# Nanobody edits against a Jiulongibacter sediminis cupin

The target is a cupin from Jiulongibacter sediminis.

Target sequence: MKNLNEIQFDSEKPSVNIIEKTDKSNYLAIGLLNKQVLTKHKTSFKTILTVLKGKILFKIGLKKIELKSLQVFEIPINEEHEVIGLDSENIFILFQEKQ

Starting nanobody, numbered sequentially: QVQLVESGGGLVQAGGSLRLSCAASGSISDLLQVGWYRQAPGKQRELVAVIFFGEITFYADSVEGRSTISSDNAKNTVYLQLSSLKPEDTAVYYCNAVLSKGISPSDRYDYWGQGTQVTVSS

Co-folded model of the target and the binder:
Amino acid sequence: MKNLNEIQFDSEKPSVNIIEKTDKSNYLAIGLLNKQVLTKHKTSFKTILTVLKGKILFKIGLKKIELKSLQVFEIPINEEHEVIGLDSENIFILFQEKQ
Amino acid sequence: QVQLVESGGGLVQAGGSLRLSCAASGSISDLLQVGWYRQAPGKQRELVAVIFFGEITFYADSVEGRSTISSDNAKNTVYLQLSSLKPEDTAVYYCNAVLSKGISPSDRYDYWGQGTQVTVSS
């Protein structure tokens, strides 16, 4: 059993954690404090983002999308994006298919 | 055990550039993250840059726009390119790698290099 409540937030950088990694998939948990930014290069993998705690701002191109707990979003392949924590503590998970 | 060997430090004039290298004894694709920290005399160690899974980069405000972190999985090496160097960048630069087996803090293992001196003259 893996408990995502055990992830540690970091005041200097985003908290990035492995839930599971295989040859075919990446499953990650990300923790962001308020105003922390996860800046990411585009990904060539289909990625599903799910918010578990708090609220985040998802920026892609000219779009700004607020996502809160229990909301799910598919990140378009090869589009540059960033994620900003809006609550004091925010947790979301990423599932990526590597085919 | 992961062993880290830094290289590329030295003396450089202000405005110049350096590329620091961190060679790992094992596959860097198995590491959660590889990062660079620095410590100037009389100051606390501070984050410079980190790369997660060889893909996601993050930079401290003090070096944003003047640094690039990258990885070469074939050589198991992470690079930090520093440009537009200032005397304030003078410090010992340490490579850090994190191996993670799970979510709990007890499943994380930190490894540190010996450090490489960067000195920027005015």

All structures and binding effects described here were computed, and none were measured.

## The CDRs around target Val16 and Ile18

The first candidate carried L32V/T57N/P105Y. Originally, Leu32 lay against the target's Val16 and Ile18, Thr57 grazed Thr39, and Pro105 rested on Gln8. It scored below the starting design, which remained the current lead. Asn57 made a backbone-mediated hydrogen bond with target Thr39, but Val32 no longer reached Val16 and Tyr105 only brushed Glu6. Thinner packing may have been the cost.

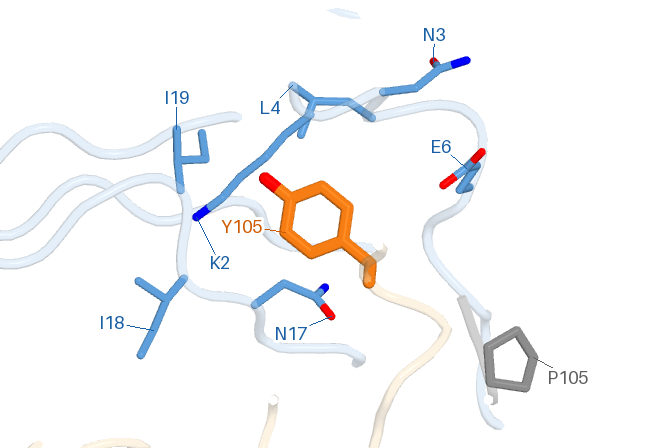
P105Y near target Glu6 and Asn17, with the old binder laid onto the new pose, the old side chain gray, the new one orange and target residues blue. Only one of the repeated predictions is pictured each time, with dashes for its possible hydrogen bonds; the description keeps to bonds found in a majority of the models.

F52W enlarged a CDR2 ring that touched the target's Val16. This was predicted to stabilize the complex and became the current lead. Trp52 also covered target Lys13 and Pro14, and binder Arg108 gained a hydrogen bond to the Val16 backbone. The broader ring probably buried more surface in this setting.

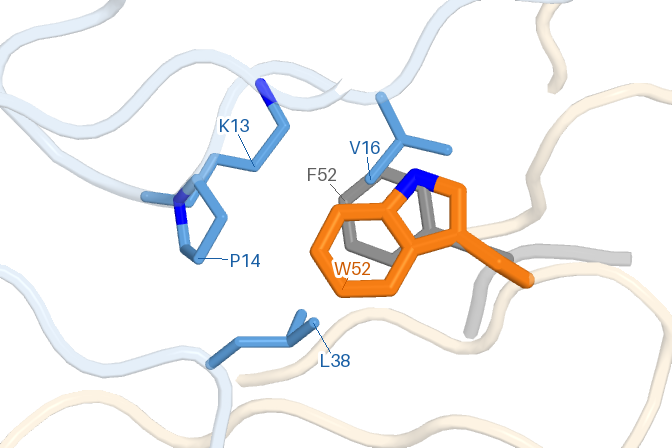
F52W with target Lys13, Pro14, Val16 and Leu38.

L32I/I56G altered the leucine on target Val16 and Ile18 and the isoleucine against target His41. The modelled interaction got weaker, so both edits were dropped. Like valine before it, Ile32 kept Ile18 but lost Val16, while Gly56 hardly reached His41. New hydrogen bonds nearby apparently could not repay the lost nonpolar contact.

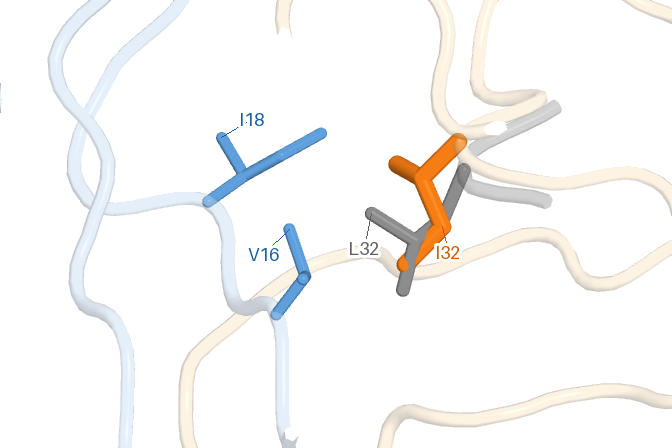
L32I with target Val16 and Ile18.

## CDR2 near target Lys21 and Pro14

Next came F53L/E55G/T57I. Phe53 had spanned the target's Val16, Ile18, Lys21 and Leu28, Glu55 had skimmed Lys42 and Thr43, and Thr57 had a backbone-mediated hydrogen bond with Thr39. The candidate was a far better predicted binder and took over as the current lead.

Leu53 settled against target Ile18, Lys21 and Asn26, while Gly55 made only slight contact. Ile57 lay on His41 and paired backbone to backbone with Thr39. Binder Asp30 gained a salt bridge to Lys21, and Gly54 a backbone hydrogen bond to Gln96. A smaller residue at 53 and a flexible glycine may have let the loop seat better, though no edit was tested alone.

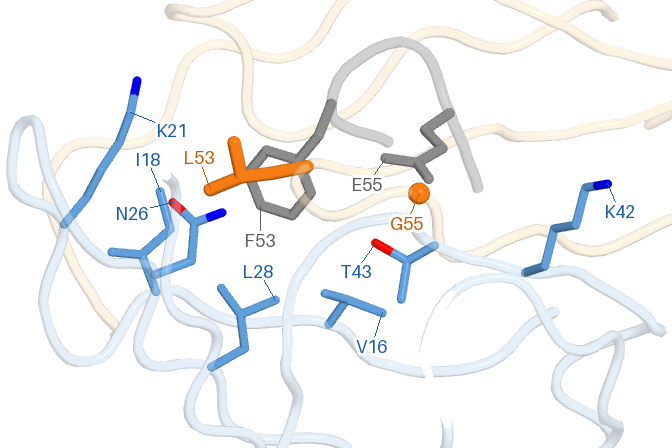
F53L/E55G with target residues including Ile18, Lys21, Asn26 and Lys42.

In F58K/G102I, the outgoing phenylalanine had covered the target's Lys13 and Pro14, and the glycine had only just reached Ile18. The pair was computed to be strongly unfavorable and was discarded. Lys58 kept only Pro14, Ile102 remained marginal, and binder Arg108 lost its bond to Val16. Replacing a ring with a positive charge beside target Lys13 plausibly hurt, although G102I may have contributed.

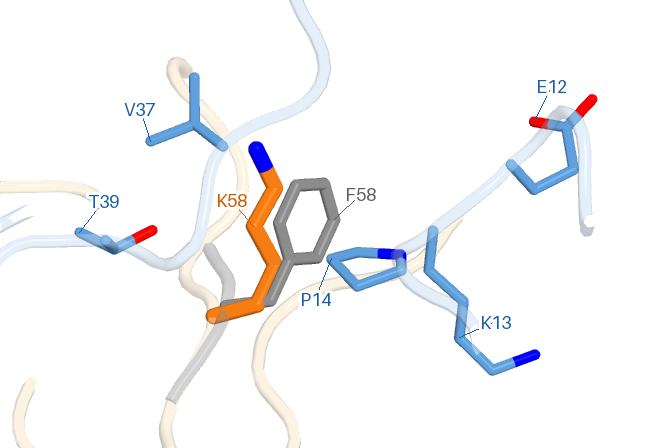
F58K with target Glu12, Lys13, Pro14, Val37 and Thr39.

## CDR3 and the target's N terminus

S104R replaced a serine with no steady target contact. Predicted binding was essentially unchanged, and the current lead stood. Arg104 did form a salt bridge with target Glu6, but an exposed ion pair may barely repay the cost of shedding water and ordering a long side chain.

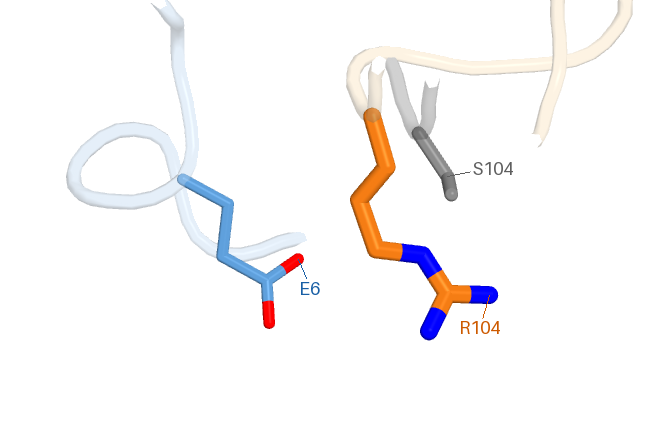
S104R with target Glu6.

D30Q/I103L changed the aspartate paired with target Lys21 and the isoleucine touching Lys2 and Ile7. It scored level with the current lead and was not kept. Gln30 hydrogen-bonded to Lys21, and Leu103 met the target's Lys2, Leu4 and Asn17. Each may simply have traded one interaction for a comparable one.

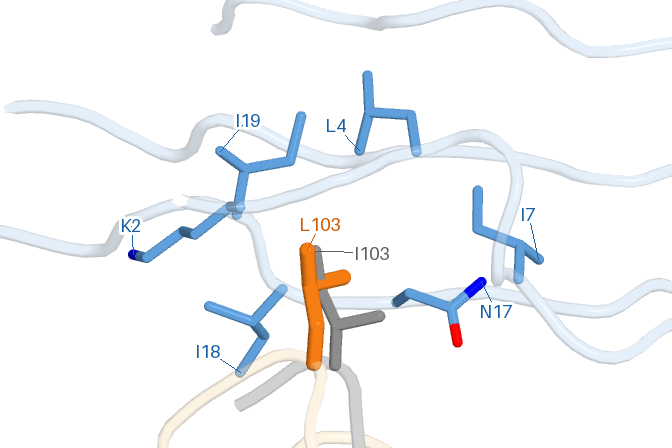
I103L with target residues including Lys2, Leu4, Ile7 and Asn17.

## CDR2 between target Val16 and Leu94

I56Y/F58D/I103A involved Ile56, now against the target's Leu38 and Leu94, along with Phe58 on Lys13 and Pro14 and Ile103 on Lys2 and Ile7. The result was a far poorer predicted binder and was set aside. Its placement was too uncertain to read contacts from. Crowding at 56 or a charge on the packing surface at 58 are possible causes.

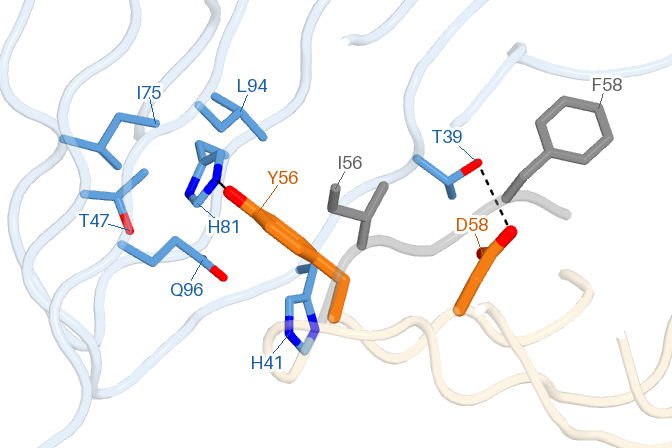
I56Y/F58D with target residues including Thr39, His41, Leu94 and Gln96.

W52F/Y59L restored the original residue at 52, where tryptophan covered target Lys13, Pro14 and Val16. It also replaced Tyr59, which touched target Thr39 and made a backbone-mediated hydrogen bond with it. The modelled interaction got stronger, making this the current lead. Phe52 retained only Val16, and Leu59 kept both interactions with Thr39.

These contacts do not explain the gain. Leu59 may have outweighed a loss at 52, or the remodelled CDR2 may no longer have benefited from tryptophan.

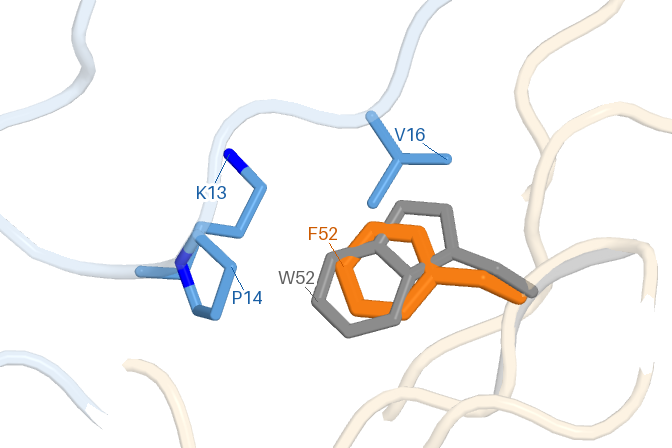
W52F with target Lys13, Pro14 and Val16.

G54E/F58I edited the glycine whose backbone bonded to target Gln96 and the ring now touching Lys13, Pro14 and Val37. It was predicted to destabilize the complex greatly, so the current lead held. Glu54 gained a hydrogen bond to target Asn26 and a salt bridge to Lys98, while Ile58 met Pro14 and Leu38. However, the Asp30 salt bridge and Ile57's backbone-to-backbone pairing disappeared, suggesting that the binder had shifted.

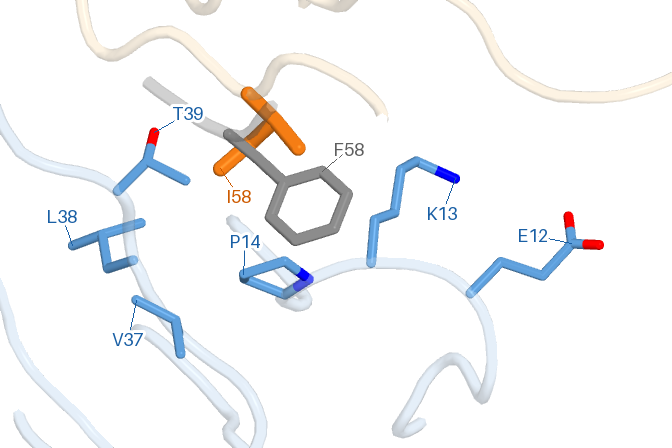
F58I with target residues including Lys13, Pro14, Val37 and Leu38.

G54Y/F58T changed the same glycine by target Gln96 and the same ring over Lys13, Pro14 and Val37. It scored far below the current lead and was dropped. Tyr54 lay on target Asn26 and Leu28, and Thr58 missed Val37. Binder Leu53 lost Lys21 and Asn26, and the Asp30 salt bridge broke again. A side chain at 54 may displace its neighbors, but neither candidate separated that from losing the ring at 58.

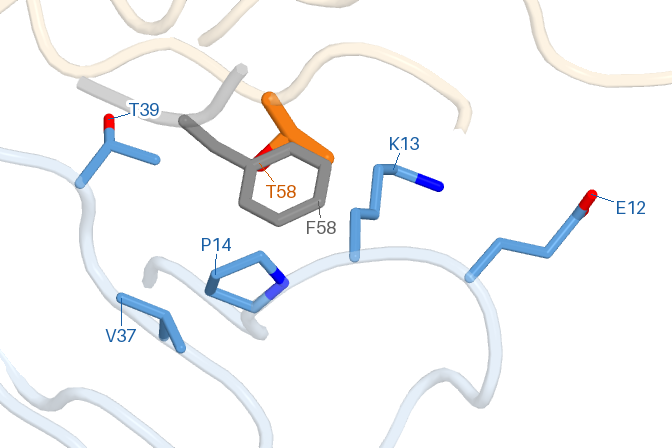
F58T with target Glu12, Lys13, Pro14, Val37 and Thr39.

## The N-terminal edge and the surface around target Leu38

I103S replaced an isoleucine that by now only brushed the target's N-terminal residues and Asn17 to Ile19. The edit was computed to be about neutral and was not carried forward. Ser103 touched target Lys2. With leucine also tolerated, this position probably contributed little.

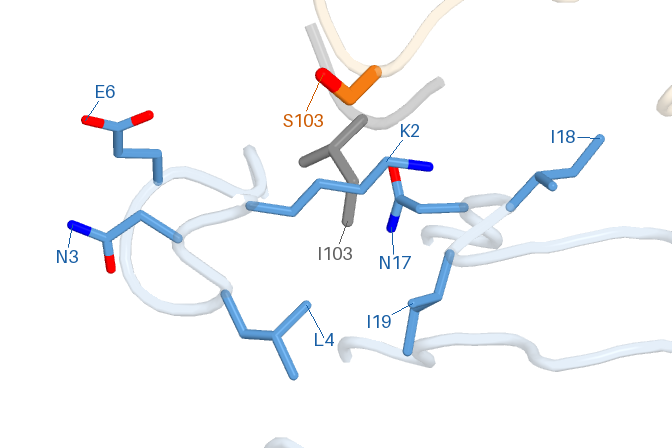
I103S with target residues including Lys2, Leu4, Asn17 and Ile19.

I56W enlarged the side chain resting on target Leu38 and Leu94. This made a poorer predicted binder, and Ile56 stayed. Trp56 additionally reached the target's Leu28, Lys40, Thr47 and Gln96, but binder Phe58 lost Val37. The extra bulk may have disturbed the loop's fit despite touching more of the target.

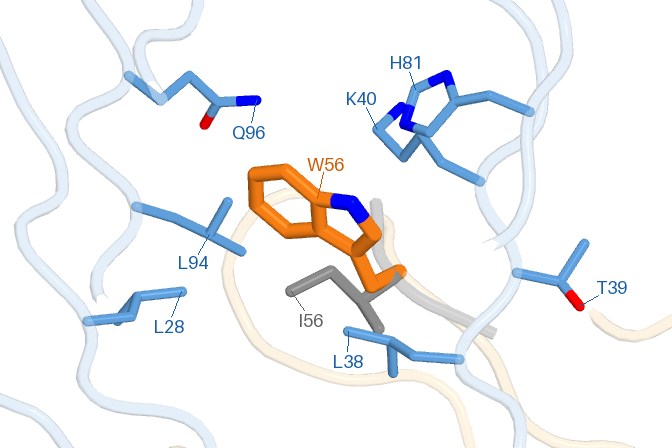
I56W with target residues including Leu28, Leu38, Leu94 and Gln96.

L59I swapped the leucine that touched and hydrogen-bonded with target Thr39 for its isomer. The modelled interaction hardly changed, and Leu59 was retained. Ile59 made the same contacts, as might be expected of a similarly sized side chain and a bond involving backbone.

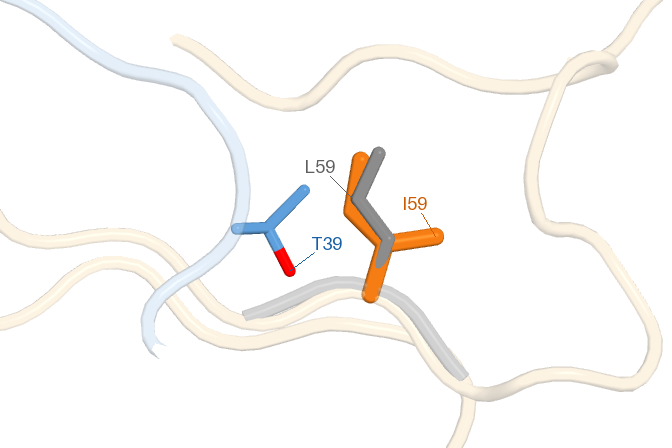
L59I with target Thr39.

F58Y added a hydroxyl to the ring over target Lys13, Pro14 and Val37. It scored about the same as the current lead, which kept Phe58. Tyr58 preserved those contacts, suggesting that the ring did the work and the hydroxyl added little.

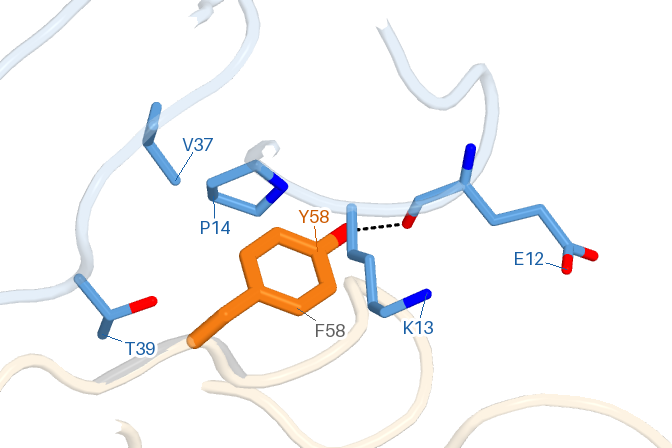
F58Y with target Glu12, Lys13, Pro14, Val37 and Thr39.

F52R/L53W/P105M altered Phe52 on the target's Val16, Leu53 on Ile18, Lys21 and Asn26, and Pro105 on Gln8. The combination was computed to be highly unfavorable and was rejected. No reliable binding arrangement emerged, so the cause is uncertain. A charge facing Val16 and excess bulk at 53 are both plausible.

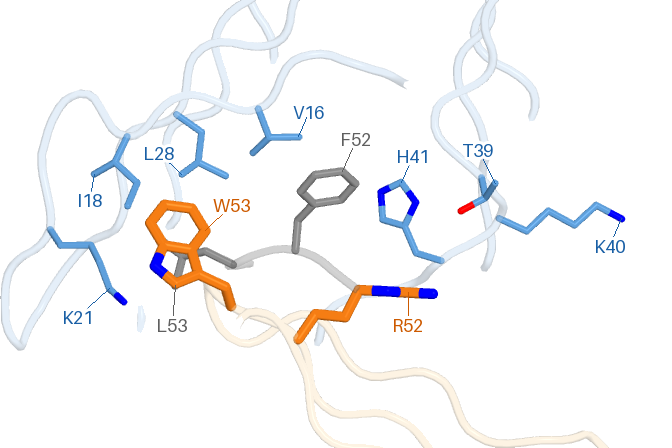
F52R/L53W with target residues including Val16, Ile18, Lys21 and Leu28.

## What the predictions favor on this target

The best design overall came from the W52F/Y59L candidate and differed from the start by F53L/E55G/T57I/Y59L. It was a far better predicted binder, with a confidently modelled interface, although binder Glu64 sat near the like-charged target Glu82.

Final sequence: QVQLVESGGGLVQAGGSLRLSCAASGSISDLLQVGWYRQAPGKQRELVAVIFLGGIIFLADSVEGRSTISSDNAKNTVYLQLSSLKPEDTAVYYCNAVLSKGISPSDRYDYWGQGTQVTVSS

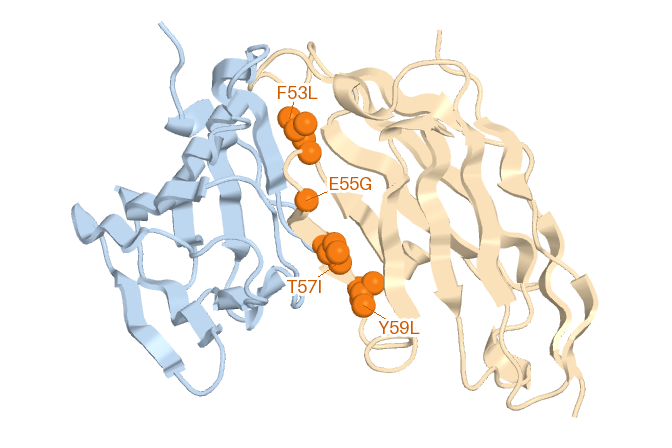
The whole final complex, with the target pale blue, the binder pale orange and side chains that differ from the start as orange spheres.

CDR2 carried most of the interface. The predictions favor an aromatic ring at binder position 52 against target Val16, and phenylalanine or tyrosine at 58 over Lys13, Pro14 and Val37. They favor moderate aliphatic side chains at 53 beside Ile18, at 56 on Leu38 and Leu94, and at 57 and 59 along Thr39 and His41. Glycines at 54 and 55 accompanied that fit, though several of these preferences rest on combined edits.

Outside CDR2, the favored design kept Leu32 across target Val16 and Ile18, a polar partner for Lys21 at 30, and Arg108 bonded to Val16 and Asn17. Positions 103 and 104 tolerated the single edits tried but offered no predicted gain.

The predictions argue against tryptophan at 56 and, less directly, against beta-branching at 32, a side chain at 54 or losing the ring at 52 or 58. Extra contacts, even salt bridges, did not by themselves strengthen modelled binding.